Client: The target is a TIGR02453 family protein from Bacteroidota. Where does my 67-residue minibinder sit on it?

Target sequence: MEQINKSTLEFLSDLKKRNDRDWFQKNRNRYLEAKSDYEIFVQAVINGISTFDPILKGLEVTSCTYRINRDIRFSNDKTLYKTHLGAFIVRGGKQNGDRYAGYYVHVEPGNNSMIAGGAYMPPALWLRLIREKIDEQAEKFLKIIENKEFVKFFGKLEGEKLKTAPKGFPKDHPHIELLKLKSFLVVRMISDKEVISKDCFDLIIRASKVMKPLNDFLNDY

Starting binder: MRSEELERRVREAYQKLKKSMDPRHFEFFKWIYLDDIDDDDEEDRKEMEKQEKRMREYLDMDPEDFQ

Modelled complex:
């Protein structure tokens, strides 16, 4: 099935209102149905992306998804369950996100769904390599992020930045504002109406195709 | 690193990161990297060590940004 059921979003919305163990246990069948619906949809997304990103061929959705339980060990918010379903589609599964950019599919009520990609908070070694590649191949990088369709889907590549130039680069570097980025993340927000529509799958596949050149640039070392 | 010491270091890094980041970005970091970790076995402990290192690296990029 290439469409998220309305009931999946309804379950997550209800879970947001009633986030306790007794309610969740009583509604476990709804959770299992929502999980299955989401996994079927995301497996179709993986398969669709693999037609233009063949490194993903054979990737199983179960290596990309997250459990419903929240980690509350370090949080003042003791809410037990996530109110979203997420999958990080990256070569080898979600644990490889510390080295490889991929595609993140997120379903959350309240117009908080999204398709995202790029390098989010890359570890220090990877971040240094990205900056070196941007320095060496700035024209190629700019062609990717300034492409009209890229900008139409994701806007400008912006985010949290260092206050000063990263070590090893002059303050007057011609692309200093790109080099100061702490992440190289793109996001397309998806409304509740869009996520449950028949058009959502094609939107996600098209957005993924548009972001692939960015992911390739970040991954090729 | 012993389990109690790792938990203390992770808690410290977590709280510092939460203060230094936009709240939405911090929640996203939690969802992607932290929320599926348990410390019940060796594999999860190794993953938590990796994430503590990542949080510390991020904090160390621009220390004057911490409030």

Consultant: All structures and binding effects here are computed; none are measured. The binder's second helix lies against a largely aromatic surface that includes target F88, Y104, H106 and Y120. Its first helix meets target F74, an acidic loop faces target R67 and K82, and its third helix reaches target D98, M121 and K182.

Client: True or false: L17→Y weakens binding to the target.

Consultant: True, predicted binding is far weaker. Binder L17, in the first helix, rests against target M121. With tyrosine, no reliable binding pose emerges, perhaps because the ring is too bulky. The starting sequence remains our working design.

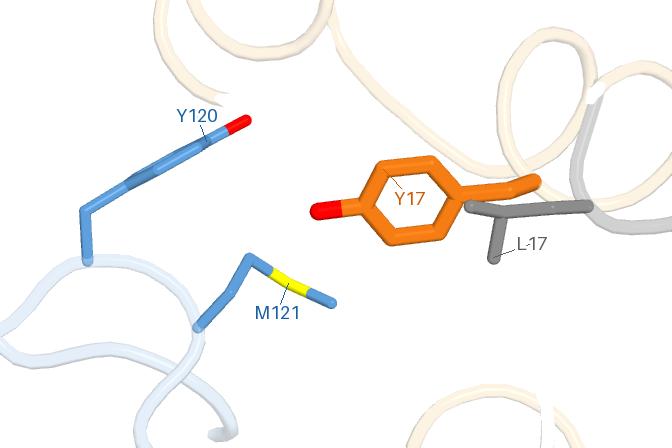
L17→Y, with the old side chain gray, the new one orange, and target Y120 and M121 blue. Dashes in these pictures mark polar contacts in a single prediction; the text goes by what most predictions agree on, which may be fewer bonds.

Client: Is the mutant with K50→E and D62→P better, worse or the same?

Consultant: Far worse, by prediction, with no dependable pose. In the third helix, binder K50 forms a salt bridge with target D98, which glutamate might repel. Loop residue D62 hydrogen-bonds to the backbone of target K163, which proline could disrupt. Either may be responsible.

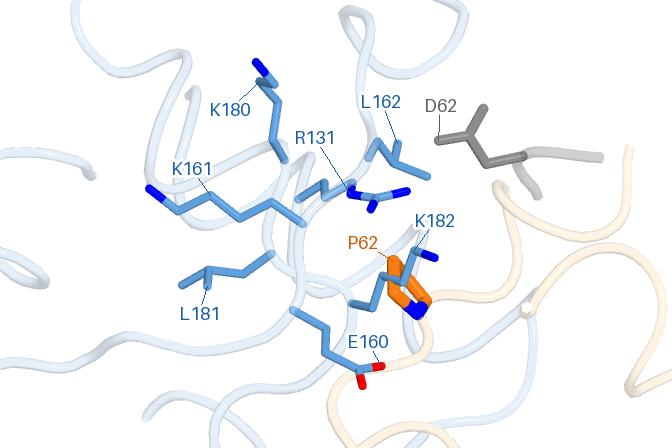
D62→P laid onto the earlier pose, near target K161, L162 and K182.

Client: Will H25→M let the binder engage the target more strongly?

Consultant: Yes, more strongly in the model. This second-helix position keeps its backbone hydrogen bond to target Y120 and now also packs against it, suggesting that a flexible nonpolar chain suits this aromatic neighbour. Binder R24 gains a salt bridge to target E108 too. This becomes the working design.

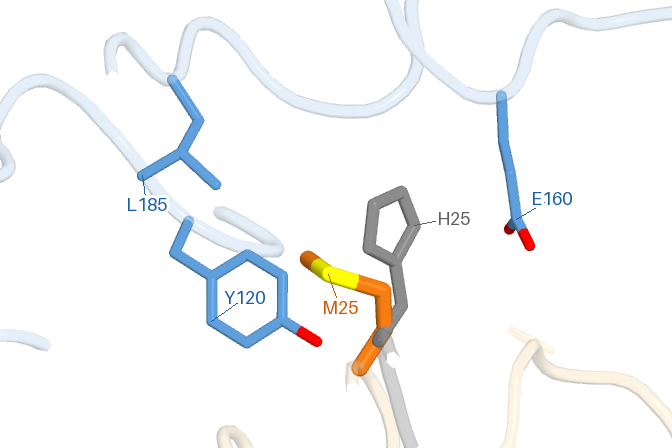
H25→M beside target Y120, E160 and L185.

Client: Do M21→H and D36→F together improve or worsen binding?

Consultant: They worsen predicted binding. Both sit in binder loops. Position 21 exchanges packing on target M121 for contact and a hydrogen bond with target E160. Position 36 gives up target Y66 and salt bridges to target R67 and K94, touching target F74 instead. The new contacts apparently do not repay the losses.

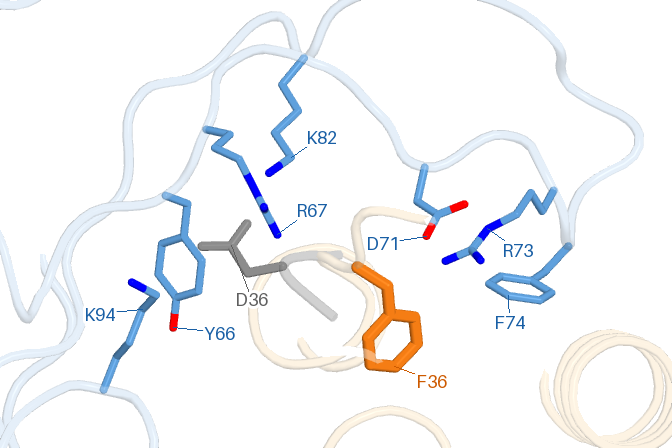
D36→F among target Y66, R67, F74 and K94.

Client: Should D36→L with D62→Y be avoided?

Consultant: Yes, computed binding drops sharply, and the binder's placement becomes uncertain. Leucine cannot make D36's salt bridges to target R67 and K94, while tyrosine may disturb D62's fit against target L162 and K163. Their separate effects are unknown.

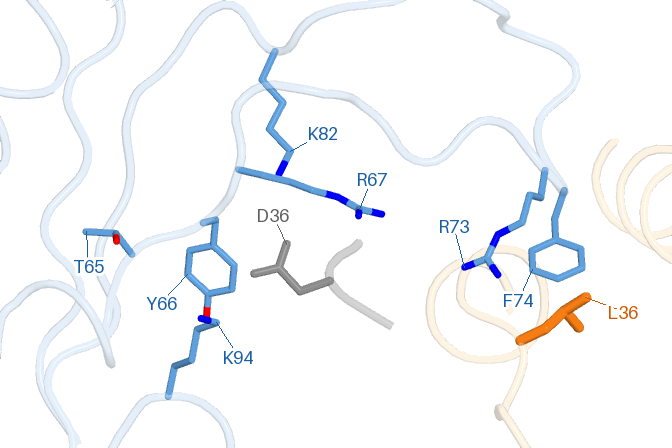
D36→L laid onto the earlier pose, near target Y66, R67, K82 and K94.

Client: Identify the impact of I32→L plus D35→E on binding strength.

Consultant: Predicted strength increases. In the second helix, L32 keeps isoleucine's contacts with target Y66, F88 and Y104 and adds target Y120. In the loop, D35 touches target R67, D71 and K82; the longer E35 forms a salt bridge with target R70 and backbone hydrogen bonds to target D71 and K82. Binder D39 also pairs with target R67, though R24's salt bridge goes. Packing, charge pairing or both may explain the gain. Both substitutions join H25→M in the working design.

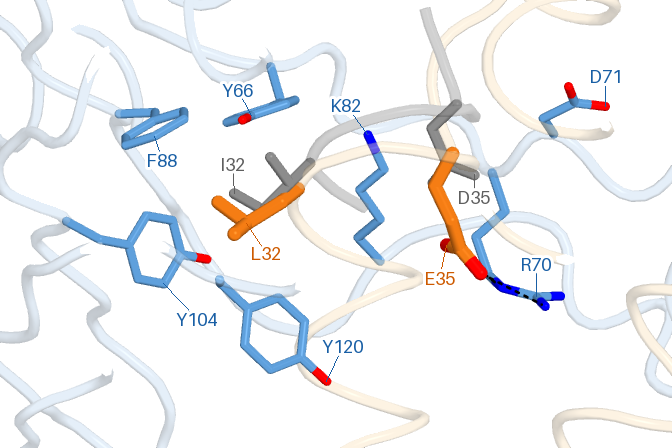
I32→L and D35→E with target R70, D71, K82, F88, Y104 and Y120.

Client: True or false: K50→R makes this a weaker binder.

Consultant: False; modelled binding barely shifts. Arginine only grazes target D98, where lysine makes a salt bridge, but binder R54, a helical turn away, takes up that pairing and may compensate. The working design keeps K50.

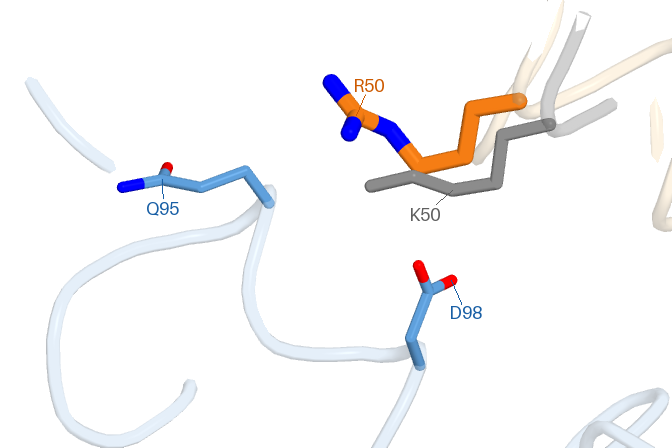
K50→R near target Q95 and D98.

Client: Is the M48→D mutant better, worse or the same as the working design?

Consultant: Far worse in the predictions, which find no convincing pose. Third-helix M48 packs against target F74, as do several first-helix residues. A short, charged side chain probably spoils this nonpolar cradle around the ring.

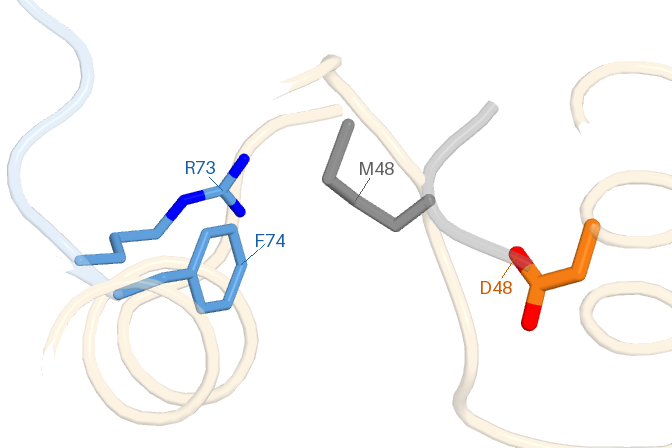
M48→D laid onto the earlier pose, beside target R73 and F74.

Client: Will L32→S with D65→K give stronger engagement?

Consultant: No, it is expected to be weaker. Serine touches target Y66 but loses leucine's packing against target F88, Y104 and Y120. Binder position 65, in the terminal loop, has no lasting contact either way. The lost packing is the likelier cause, although it is not tested alone.

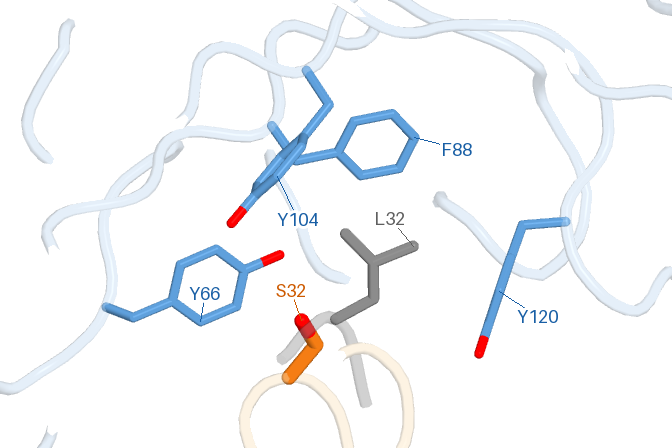
L32→S among target Y66, F88, Y104 and Y120.

Client: Can you tell me whether E7→D plus E47→F improves or worsens binding?

Consultant: The pair worsens computed binding. First-helix D7 retains contact with target F74 and adds a salt bridge to target R73. Third-helix F47 reaches target Q95, where glutamate has no steady partner. Elsewhere, binder W31 loses target M114, and binder L32 and I37 lose backbone hydrogen bonds. With gains and losses mixed, the contacts do not clearly explain the decline.

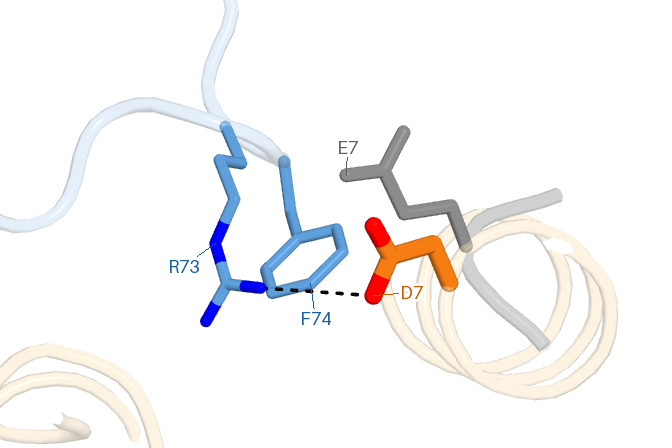
E7→D beside target R73 and F74.

Client: Should I avoid W31→F with I37→N?

Consultant: Yes, predicted binding falls steeply. In the second helix, W31 touches target H84, H106 and M114; phenylalanine keeps H84 but trades the others for neighbours including target Y66 and Y104. In the loop, N37 keeps target D71 but loses isoleucine's contacts with target R67 and R73. The smaller ring, the more polar loop residue or both may unsettle the fit.

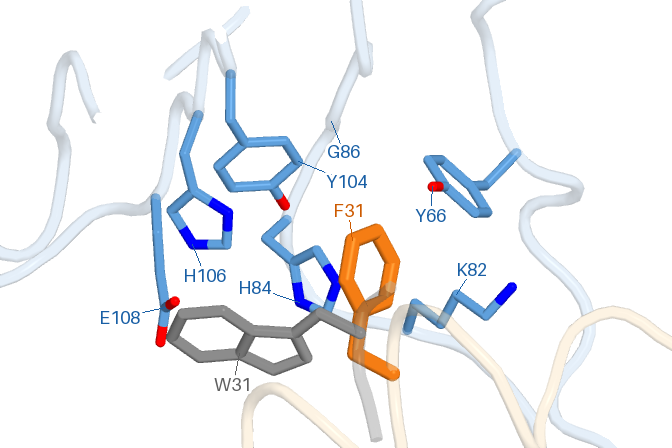
W31→F among target Y66, H84, Y104 and H106.

Client: What is the impact of M21→N with K50→R on binding strength?

Consultant: Modelled strength decreases greatly, leaving no trustworthy pose. Since K50→R alone is neutral, suspicion falls on M21→N or the combination. Short, polar asparagine is probably a poor replacement for methionine against target M121.

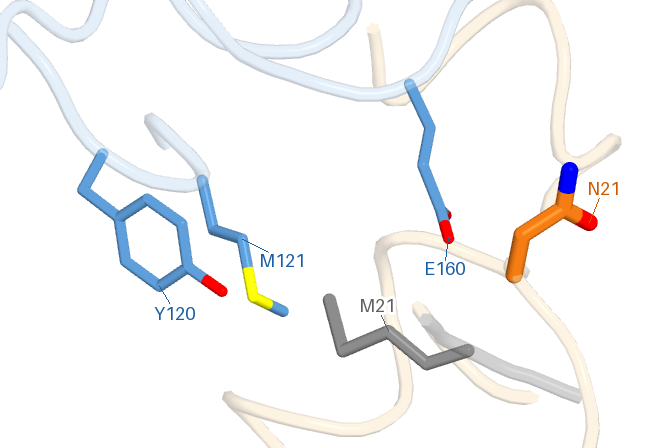
M21→N laid onto the earlier pose, near target Y120, M121 and E160.

Client: True or false: Y33→R with R54→N weakens binding.

Consultant: True, it is predicted to be much weaker. Second-helix Y33 only brushes the target, while arginine contacts target D98 and hydrogen-bonds to the backbone of target Y120. Third-helix R54 packs against target D98 and M121 and bonds to the latter's backbone; asparagine scarcely reaches either. Lost reach may matter, but so may the new charge at position 33.

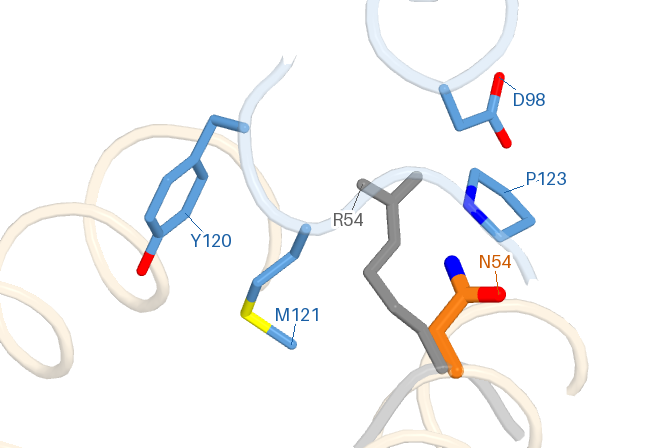
R54→N near target D98, M121 and P123.

Client: Is the mutant with W31→E and M61→L better, worse or the same?

Consultant: Far worse, as computed. E31 gains a salt bridge to target K82 and a hydrogen bond to target H84, but loses tryptophan's packing on target H106 and M114. Third-helix L61 keeps target L127 and adds A124, but lacks methionine's contacts with target L162 and K182. New polar bonds seem unable to offset the lost packing.

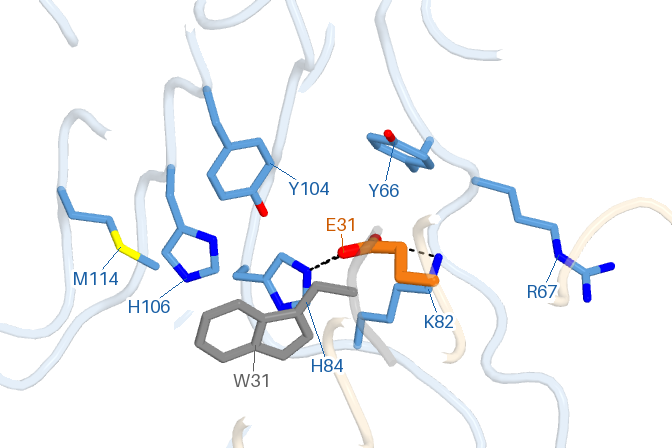
W31→E among target K82, H84, H106 and M114.

Client: Will Y33→F let the binder hold the target more strongly?

Consultant: No, less strongly, by prediction. Phenylalanine packs against target F88 and G97, which tyrosine only skims. Meanwhile, binder R54 loses packing on target M121 and gains a hydrogen bond to target Y120. The hydroxyl appears useful, though these contacts do not show why.

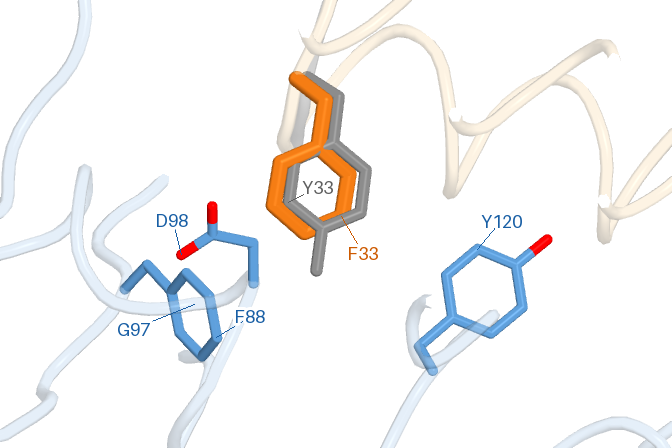
Y33→F beside target F88, G97, D98 and Y120.

Client: Does L17→D improve or worsen binding?

Consultant: It greatly worsens modelled binding, and no clear pose remains. Binder L17 hardly touches target M121 in the working design, so direct contact explains little. Since tyrosine also fares badly here, leucine may help hold the binder's own helices in place.

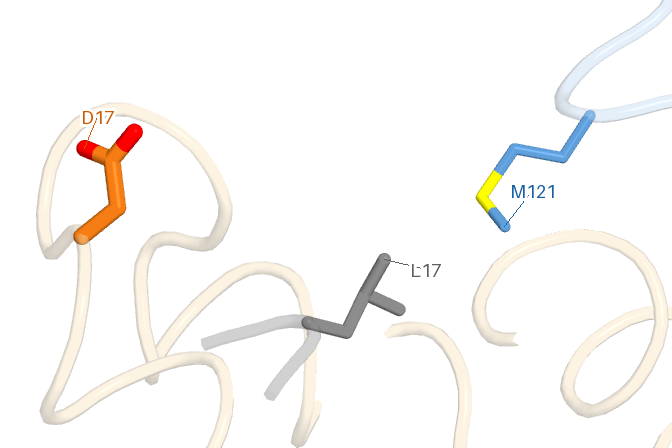
L17→D laid onto the earlier pose, near target M121.

Client: Should Q15→T with Y58→I be avoided?

Consultant: Yes, expected binding drops heavily, with no well-defined complex. First-helix Q15 hydrogen-bonds to the backbone of target F74. Third-helix Y58 lies against target M121 and K182 and hydrogen-bonds to target E160. Both replacements are shorter and branch near the backbone, so either could lose reach or strain its helix.

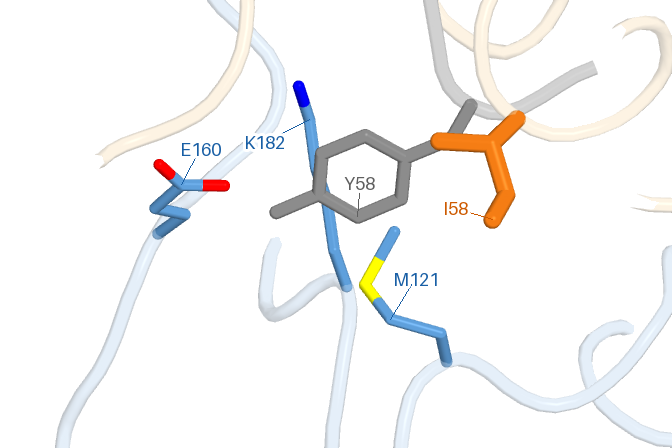
Y58→I near target M121, E160 and K182.

Client: Which design comes out best overall?

Consultant: The one carrying H25→M, I32→L and D35→E. It is predicted to bind far better than the start, with a confidently modelled interface.

Its sequence: MRSEELERRVREAYQKLKKSMDPRMFEFFKWLYLEDIDDDDEEDRKEMEKQEKRMREYLDMDPEDFQ

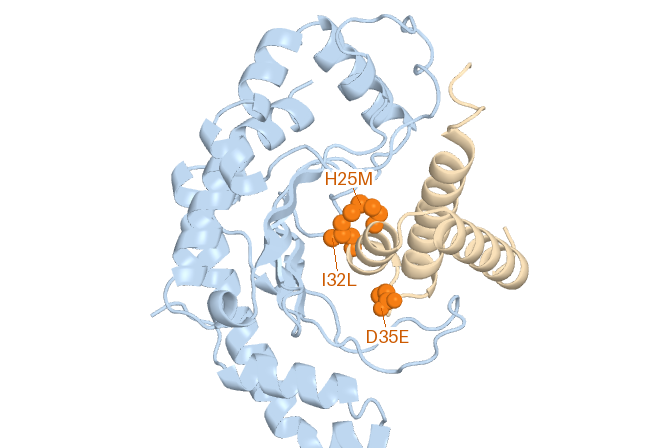
The whole final complex, with the target pale blue, the binder pale orange, and H25→M, I32→L and D35→E as orange spheres.

Client: What does this target want from a binder?

Consultant: The predictions favor a hydrophobic second helix, with binder M25, F28, F29, W31 and L32 covering the surface around target Y104 and Y120. They also favor enclosing target F74 with the first helix and binder M48, and setting binder M21 and Y58 against target M121, with M61 reaching target L162. Charges should complement the target: acids at binder 35, 36 and 39 for target R70, K82 and R67, and long basic chains at binder 50 and 54 near target D98.

Single substitutions argue for keeping binder L17, Y33 and M48, while position 50 accepts lysine or arginine. Paired substitutions warn, less conclusively, against polar residues at binder 21 or 32, smaller ones at 31, 54 or 58, and hydrophobic ones at 36. Throughout, the predictions tend to favor adding contacts while preserving the central packing.